Target, a DUF2750 domain-containing protein from Alteromonadaceae: MTQTFSDLIAMDAEQRAEYTFTALLSQGQLWGLTQKAVWAMLSAEGDACTPLFPDQQTAQHWSDVHFPGAKARAISLDELQNTLFSQWQPDEVMLMLFPVVREEDAIVVKIDEMQQAIAEEQAR

Starting antibody Fv, with heavy (HC) and light (LC) chains each numbered sequentially: VH: QVQLVQSGAEVKKPGSSVKVSCKASGGTFRYLVFSWVRQAPGQGLEWMGRIKISSGRTNYAQKFQGRVTITADESTSTAYMELSSLRSEDTAVYYCASSDEEDKYTDNYFGIWGQGTMVTVSS VL: DIQMTQSPSSLSASVGDRVTITCRASQGFDWPGAWYQQKPGKAPKLLIYDYDNLYTGVPSRFSGSGSGTDFTFTISSLQPEDIATYYCQQKHNAVYTFGGGTKVEIK

Predicted starting complex, target first:
Amino acid sequence: MTQTFSDLIAMDAEQRAEYTFTALLSQGQLWGLTQKAVWAMLSAEGDACTPLFPDQQTAQHWSDVHFPGAKARAISLDELQNTLFSQWQPDEVMLMLFPVVREEDAIVVKIDEMQQAIAEEQAR
Amino acid sequence: QVQLVQSGAEVKKPGSSVKVSCKASGGTFRYLVFSWVRQAPGQGLEWMGRIKISSGRTNYAQKFQGRVTITADESTSTAYMELSSLRSEDTAVYYCASSDEEDKYTDNYFGIWGQGTMVTVSS
Amino acid sequence: DIQMTQSPSSLSASVGDRVTITCRASQGFDWPGAWYQQKPGKAPKLLIYDYDNLYTGVPSRFSGSGSGTDFTFTISSLQPEDIATYYCQQKHNAVYTFGGGTKVEIK
């Protein structure tokens, strides 16, 4: 681990989003939350949002406060791109990147935006 | 609390179309996801399709694809369902239903229901 | 589209009995399930959301459980006013599916 848990959760929202995207591409995975074998979803202004995290510890720490009973689940880059985005797109699920307990702010992106960002990095 | 009031009963001939309205009040219309659910006499509930107001995106049950059109008018806070090429088996009560707007309630289920609109397709 | 298998299709029980209804969806990674009550001539009412949460105003004798594609609905002590048809429901890819319904009657 290049940074400690305390270092990660102390980042601001923009830094956390960038860190999570970088972790996805460098480690080939990120972490979501599941409860009762379904993906955890929140509602914000009529939009379903699912939180995504760079590692298990950050996911579980947030979940224990904001989504008790959910469990962190690893998602490979392949599963994200080739399975989950297509499952979530019809509902227009938004991606909440690395929320933390200490503050409400987190970067929220559309699946289209995330797909485009991944494709651009893969083409380099 | 969101309330949904539907248009009145209709009698239609086979081959025609029907358009049912569903007016929402008591909430923020753009945050709602509206579904249309029908129930033929003595039968179960059958989901027909939905519209997400904020995006205008629609999704339809495969059975109704090509015959149903769901629209909304934000200026009147009203959702519409139009079913074309009516047959006698389309005789049913048609409900509009929506998500509740509170953050703890997602669009996975229908917390708010209209009173239903009877559509009879005969002769 | 998802297929929902709800069982039983009907049941008859005495006041005070425990009643259990089950649903199974045809696919995994579905959204959390829900349960509705419908009395004749009335619109359905949401009772249980997200498998096991009571919707506002719903009596505590109603409960749910489950995960993934398998979930159950229980009335701990059947009351005369619970005569109704009960439906399960789940969403997958912005498509909603109801179970076939369970008609509950008093013996």

All structures and binding outcomes here are computed predictions, and none has been measured.

## Step 1: HC 31 and LC 30

Q: HC Tyr31 packs on target Glu45, and LC Asp30 grazes target Val38. Are HC Tyr31Asp and LC Asp30Asn predicted to hurt binding?

A: No, they help, and this variant becomes the template, the best design so far. HC Asp31 has no steady contact, while LC Asn30 hydrogen-bonds to the backbone of target Gln87. A neutral amide may suit this acidic target better than a carboxylate, though neither mutation is tested alone.

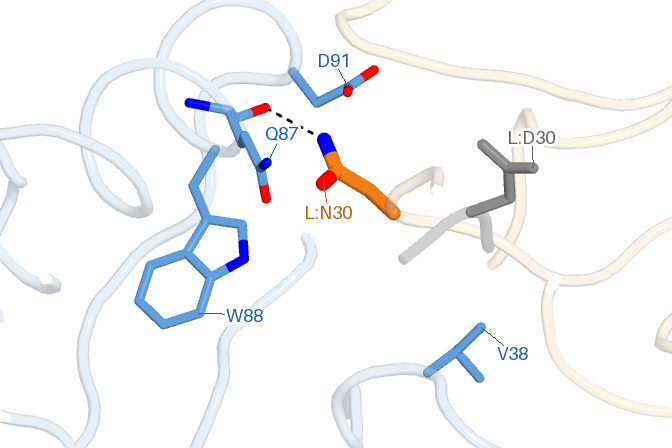
LC Asp30Asn near target Val38, Gln87, Trp88 and Asp91, with the old side chain gray, the new one orange and the target's residues blue. Here and below, any dashes link polar atoms that lie close in one sampled model; only those that persist from model to model count as bonds in the text.

## Step 2: LC 32

Q: LC Pro32, in CDR-L1, rests on target Val38. Does LC Pro32Tyr improve complementarity?

A: No, predicted binding worsens sharply, and the template stays. The complex cannot be modelled reliably, so no contacts explain the loss. Perhaps this particular template cannot accommodate a large ring in place of a rigid proline.

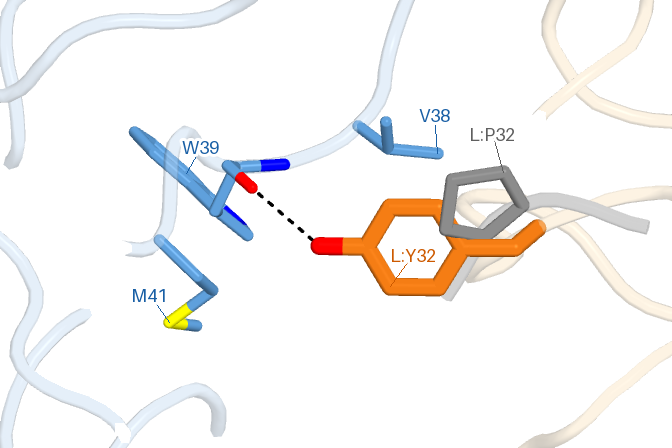
LC Pro32Tyr near target Val38, Trp39 and Met41.

## Step 3: CDR-H3 and CDR-L3

Q: HC Tyr105 brushes target Ser43, HC Asp107 has no steady partner, and LC Asn93 packs on target Gln87. Is binding gained or reduced with HC Tyr105Ile, HC Asp107Val and LC Asn93Gln?

A: Reduced, by prediction, so the template holds. LC Gln93 hydrogen-bonds to the backbone of target Ser86 and packs on Gln87 and Pro90. HC Ile105 only skims target Met41 and Ser43, and HC Val107 skims target Gly46. Losing the tyrosine may be the cost, but the contacts do not settle it.

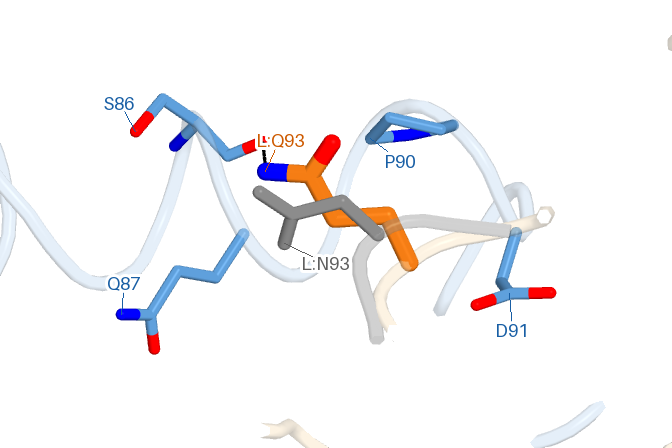
LC Asn93Gln near target Ser86, Gln87, Pro90 and Asp91.

## Step 4: CDR-L1 and CDR-L3

Q: LC Trp31 packs on target Met41, Ala48, Asp91 and Val93 and hydrogen-bonds to Asp91. LC Pro32 touches target Val38, and LC Asn93 target Gln87. Do LC Trp31Phe, Pro32Tyr and Asn93Ile hurt binding?

A: Yes, predicted binding falls steeply, with no dependable pose, and the template is kept. Phenylalanine lacks the indole NH, and isoleucine has no polar group. However, LC Pro32Tyr alone already fares badly on this template, so their effects are unknown.

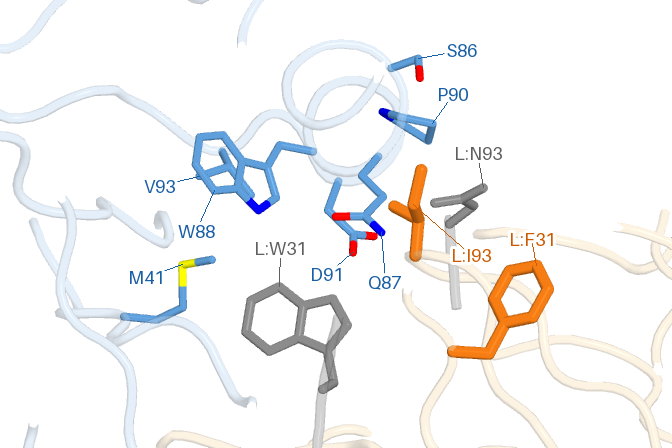
LC Asn93Ile and Trp31Phe near target Met41, Gln87, Trp88, Pro90, Asp91 and Val93.

## Step 5: LC 91

Q: LC Lys91, in CDR-L3, forms a salt bridge with target Asp91. Does LC Lys91His improve the fit?

A: No, modelled binding worsens, and the mutation is dropped. The histidine still hydrogen-bonds to target Asp91 but is mostly uncharged, so the lost charge pairing probably matters on this template.

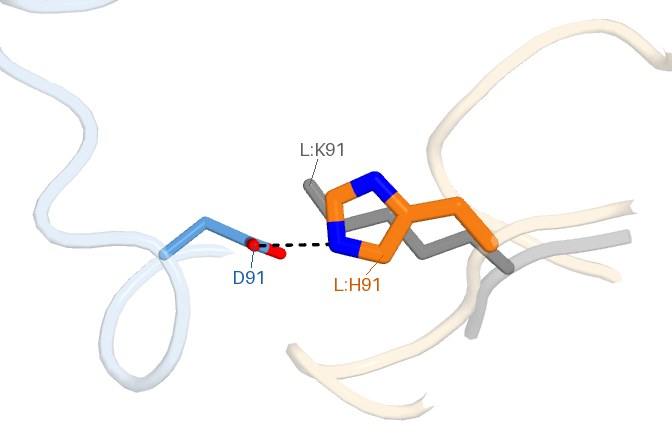
LC Lys91His beside target Asp91.

## Step 6: HC 50, LC 32 and LC 51

Q: HC Arg50 makes a salt bridge with target Asp91 and a hydrogen bond to the Pro90 backbone. LC Pro32 lies on target Val38, and LC Tyr51 on target Lys36. Is binding gained or reduced with HC Arg50Tyr, LC Pro32Trp and LC Tyr51Lys?

A: Greatly reduced, in the prediction, and the template stands. No trustworthy pose emerges. Removing a charge partner, adding bulk and setting lysine beside lysine could each contribute.

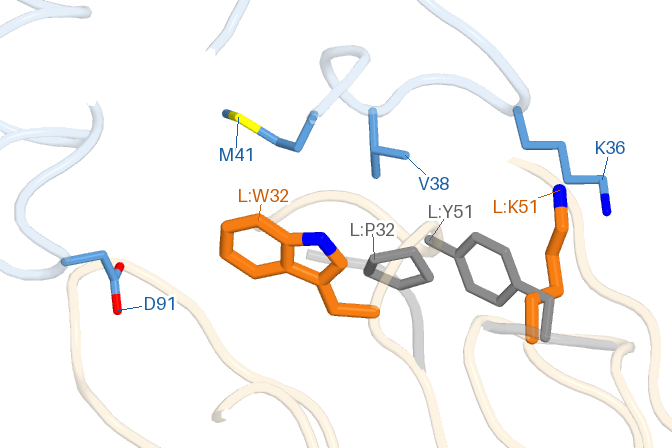
LC Pro32Trp and Tyr51Lys, laid onto the template's pose, near target Lys36, Val38, Met41 and Asp91.

## Step 7: CDR-H3 and CDR-L2

Q: HC Tyr105 grazes target Ser43. LC Asp50 lightly touches target Lys36, with which LC Asp52 forms a salt bridge. Do HC Tyr105Phe, LC Asp50Asn and LC Asp52Tyr hurt binding?

A: Yes, predicted binding is far worse, so the template remains. The pose is too uncertain to read. A hydroxyl and both acids near target Lys36 disappear together while a bulky ring arrives, so no single cause can be assigned.

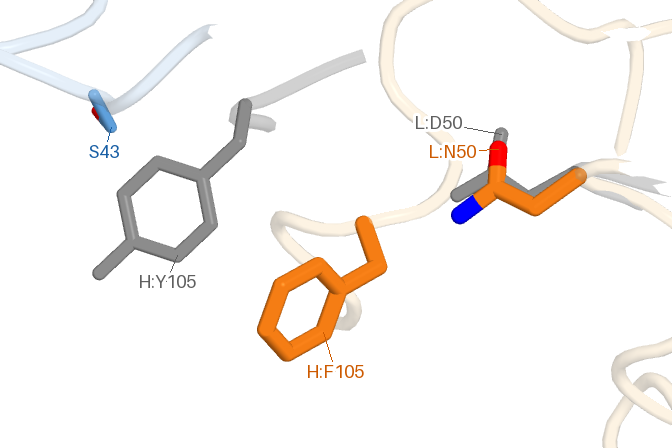
HC Tyr105Phe and LC Asp50Asn, laid onto the template's pose, with target Ser43.

## Step 8: HC 54, HC 107 and LC 91

Q: HC Ser54 and Asp107 lack steady contacts, while LC Lys91 pairs with target Asp91. Do HC Ser54Lys, HC Asp107Val and LC Lys91His improve complementarity?

A: Yes, predicted binding improves, and all three enter the template. HC Lys54 forms a salt bridge with target Asp47 and a hydrogen bond to the Glu45 backbone. HC Val107 packs on target Ser43 and Ala48, and LC His91 hydrogen-bonds to target Asp91.

Elsewhere, HC Asp31 settles on target Glu45 and Gly46, while the LC framework loses contact with target Lys36. Since the histidine was unfavorable alone, the HC pair probably drives the gain, adding positive charge and removing negative charge near an acidic loop.

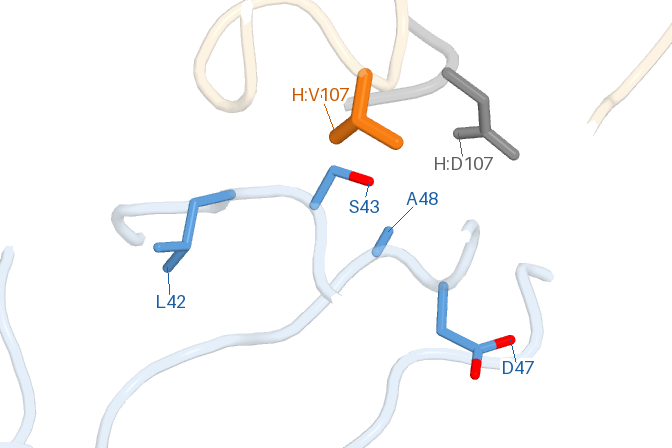
HC Asp107Val, with the old binder laid onto the new pose, near target Leu42, Ser43, Asp47 and Ala48.

## Step 9: CDR-H1 and CDR-H2

Q: HC Asp31 lies against target Glu45 and Gly46, and HC Ser55 hydrogen-bonds to target Glu92. Is binding gained or reduced with HC Asp31Tyr and Ser55Ala?

A: Neither; the prediction is about the same, and the template is retained. HC Tyr31 covers the same residues. HC Ala55 cannot keep the hydrogen bond, but HC Lys52 and Arg57 gain salt bridges to target Glu92, which may compensate.

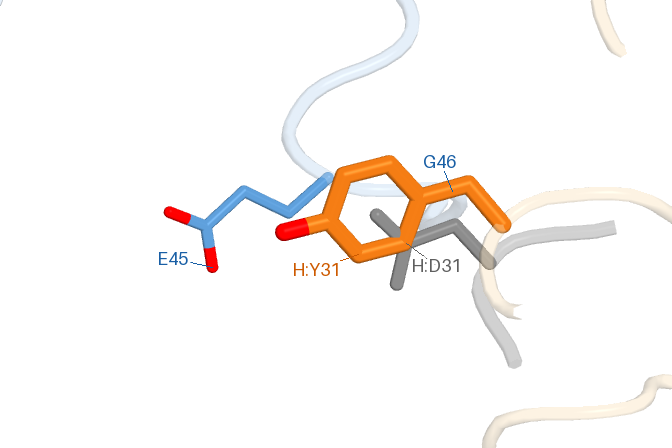
HC Asp31Tyr near target Glu45 and Gly46.

## Step 10: LC 30, 52 and 93

Q: LC Asn30 hydrogen-bonds to the target's Gln87 backbone, LC Asp52 pairs with target Lys36, and LC Asn93 packs on target Pro90. Do LC Asn30Tyr, Asp52Pro and Asn93Leu hurt binding?

A: Yes, modelled binding drops heavily, and none is kept. No credible pose is found. Small polar residues give way to more hydrophobic ones, and proline may distort CDR-L2, but these causes cannot be separated.

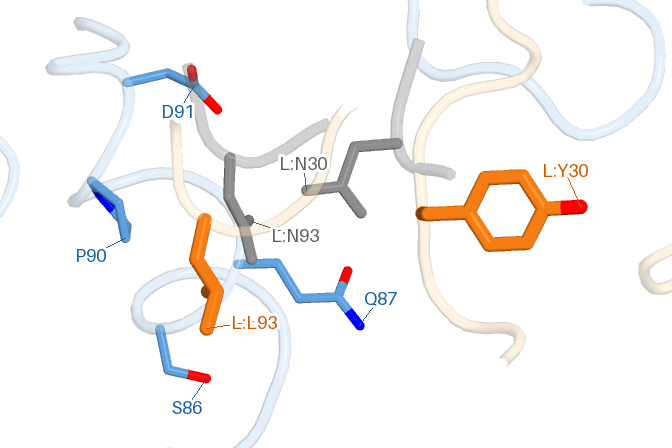
LC Asn93Leu and Asn30Tyr near target Ser86, Gln87, Pro90 and Asp91.

## Step 11: LC 93

Q: LC Asn93 sits against target Pro90. Does LC Asn93Gln improve the fit?

A: No, predicted binding is essentially unchanged, as is the template. Glutamine packs on the same proline, suggesting that either amide serves.

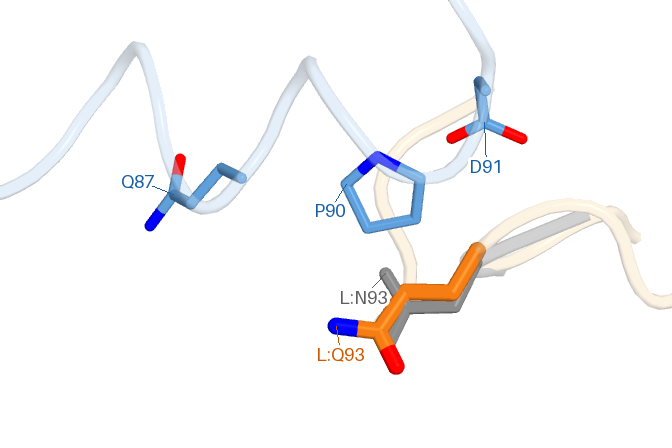
LC Asn93Gln near target Gln87, Pro90 and Asp91.

## Step 12: HC 55 and LC 51

Q: HC Ser55 hydrogen-bonds to target Glu92, and LC Tyr51 packs on target Lys36. Is binding gained or reduced with HC Ser55Gly and LC Tyr51Asp?

A: Much reduced, by prediction, so the template stays. Neither new residue makes steady contact, even though aspartate could in principle pair with lysine, and LC Asn30 loses its bond to target Gln87. Alanine at HC 55 appeared tolerable in step 9, so the missing tyrosine ring is the likelier cause, although glycine could also loosen CDR-H2.

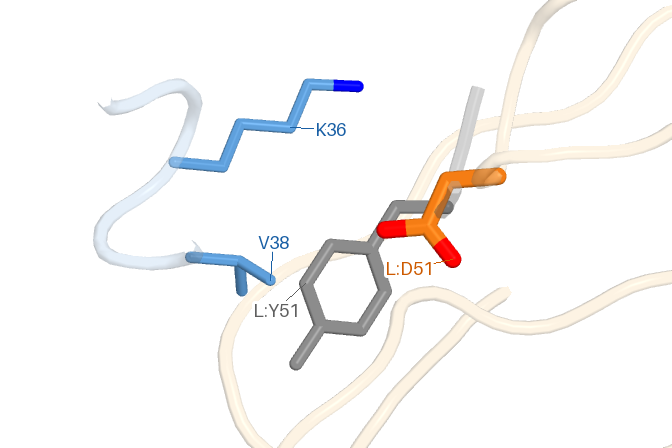
LC Tyr51Asp near target Lys36 and Val38.

## Step 13: HC 33, LC 52 and LC 93

Q: HC Val33 has no steady contact, LC Asp52 forms a salt bridge with target Lys36, and LC Asn93 touches target Pro90. Do HC Val33Tyr, LC Asp52Ser and LC Asn93Gln hurt binding?

A: No, they are predicted to help, and all join the template. HC Tyr33 reaches the backbone of target Ala48 with a hydrogen bond. LC Ser52 only brushes target Lys36, LC Gln93 stays on target Pro90, and LC Asn30 releases target Gln87. The tyrosine's reach is a plausible source of the gain, but it is not isolated. The salt bridge appears dispensable here.

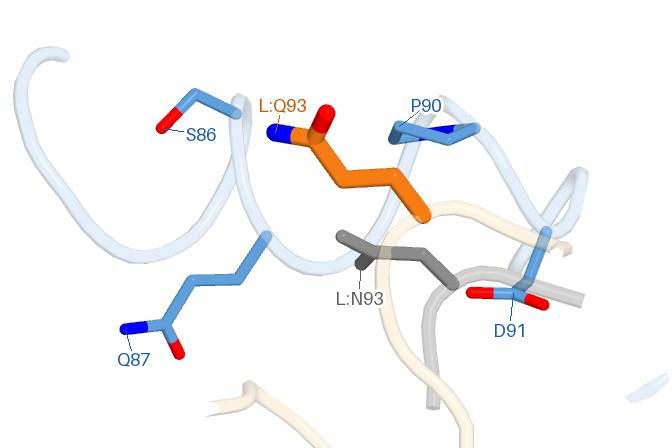
LC Asn93Gln near target Ser86, Gln87, Pro90 and Asp91.

## Step 14: LC 32

Q: LC Pro32 still rests on target Val38. Does LC Pro32Tyr improve complementarity on the present template?

A: Yes, predicted binding improves, and the mutation is carried forward. LC Tyr32 packs on target Val38 and Met41 and hydrogen-bonds to the Trp39 backbone. LC Trp31 gives up target Met41 and Trp88, while HC Tyr105 gains packing on target Leu42.

The same mutation was strongly unfavorable in step 2. The changes adopted since may have shifted or steadied the pose enough to admit the ring, though which of them matters is unknown.

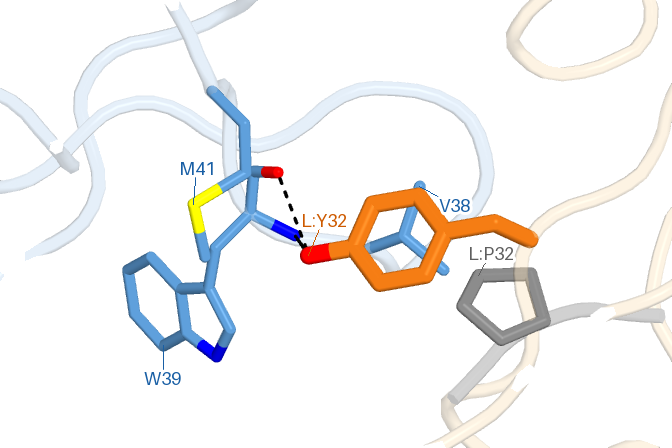
LC Pro32Tyr near target Val38, Trp39 and Met41.

## Step 15: CDR-H2 and CDR-H3

Q: HC Arg57 packs on target Pro90 and Glu92 and hydrogen-bonds to the Pro90 backbone. HC Lys104 lies along target Leu42 and Ser43, bonding backbone to backbone with Ser43. HC Tyr105 packs on target Leu42 and Phe67 and hydrogen-bonds to His66. Is binding gained or reduced with HC Arg57Thr, Lys104Pro and Tyr105Ile?

A: Reduced, in the model, and the template holds. HC Thr57 hydrogen-bonds to target Glu92, but HC Pro104 and Ile105 barely reach the target, and HC Val107 loses its packing. Proline has no backbone NH and isoleucine no ring or hydroxyl, so a loosened CDR-H3 is the likely reason.

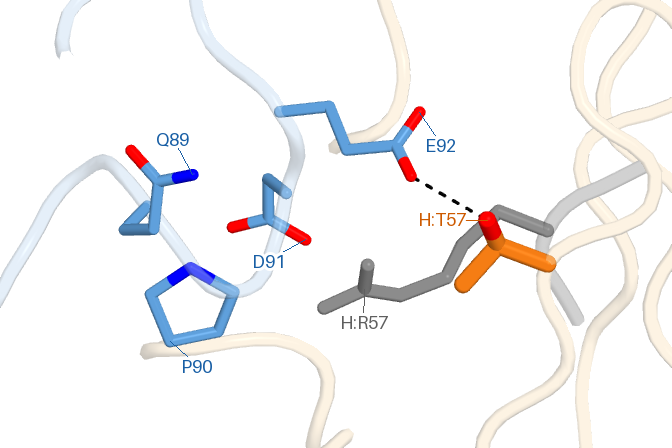
HC Arg57Thr near target Gln89, Pro90, Asp91 and Glu92.

## Step 16: HC 33, HC 55 and LC 94

Q: HC Tyr33 hydrogen-bonds to the target's Ala48 backbone, and HC Ser55 to target Glu92. LC Ala94 packs on target Asp91. Do HC Tyr33Glu, HC Ser55Leu and LC Ala94Trp hurt binding?

A: Yes, predicted binding is far worse, without a reliable pose, and the template is kept. Glutamate may be repelled near target Asp47, and leucine and tryptophan may crowd sites that held small residues.

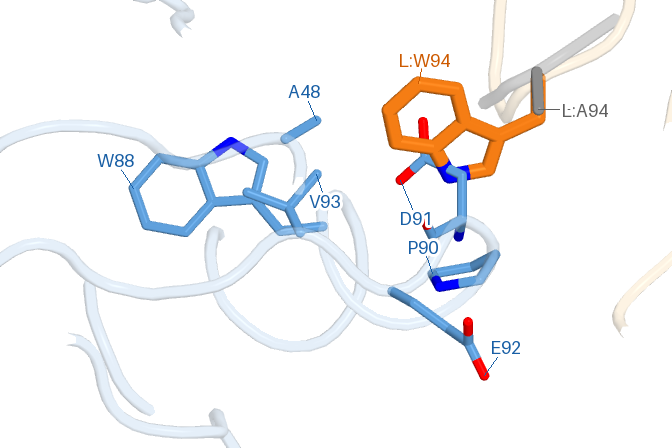
LC Ala94Trp, laid onto the template's pose, near target Trp88, Pro90, Asp91, Glu92 and Val93.

## What the predictions favor

The best design comes from step 14. Its interface is modelled with confidence, and it is predicted to bind far better than the start. It carries HC Tyr31Asp, Val33Tyr, Ser54Lys and Asp107Val, with LC Asp30Asn, Pro32Tyr, Asp52Ser, Lys91His and Asn93Gln.

Final sequence: VH: QVQLVQSGAEVKKPGSSVKVSCKASGGTFRDLYFSWVRQAPGQGLEWMGRIKIKSGRTNYAQKFQGRVTITADESTSTAYMELSSLRSEDTAVYYCASSDEEDKYTVNYFGIWGQGTMVTVSS VL: DIQMTQSPSSLSASVGDRVTITCRASQGFNWYGAWYQQKPGKAPKLLIYDYSNLYTGVPSRFSGSGSGTDFTFTISSLQPEDIATYYCQQHHQAVYTFGGGTKVEIK

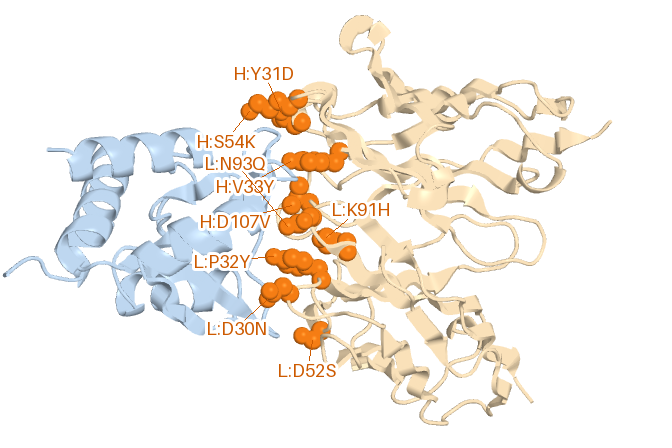
The final complex, with the target pale blue, the binder pale orange and side chains that differ from the start as orange spheres.

The predictions favor positive and polar side chains facing the target's acidic loops. HC Lys52 and Lys54 pair with target Asp47, while HC Lys52, Ser55 and Arg57 gather around target Glu92. Along target Leu42, Ser43 and Ala48, they favor a close-fitting CDR-H3, with a backbone free to hydrogen-bond at HC 104, tyrosine at HC 105 and a small hydrophobic residue at HC 107.

Tyrosines suit sites that need reach or a flat face: HC 33 at the target's Ala48 backbone, LC 51 on target Lys36, and LC 32 at target Val38, Trp39 and Met41. That last tyrosine helps only on the later template, so a mutation's value can depend on the rest of the binder. HC 31 appears to accept aspartate or tyrosine, and LC 93 either amide.

The predictions discourage charged replacements for LC Tyr51, acid at HC 33, proline at HC 104 or LC 52, loss of HC Tyr105, and large hydrophobic residues at HC 55, LC 93 or LC 94. Each of these appears only in combination with other mutations, so these cautions remain inferences.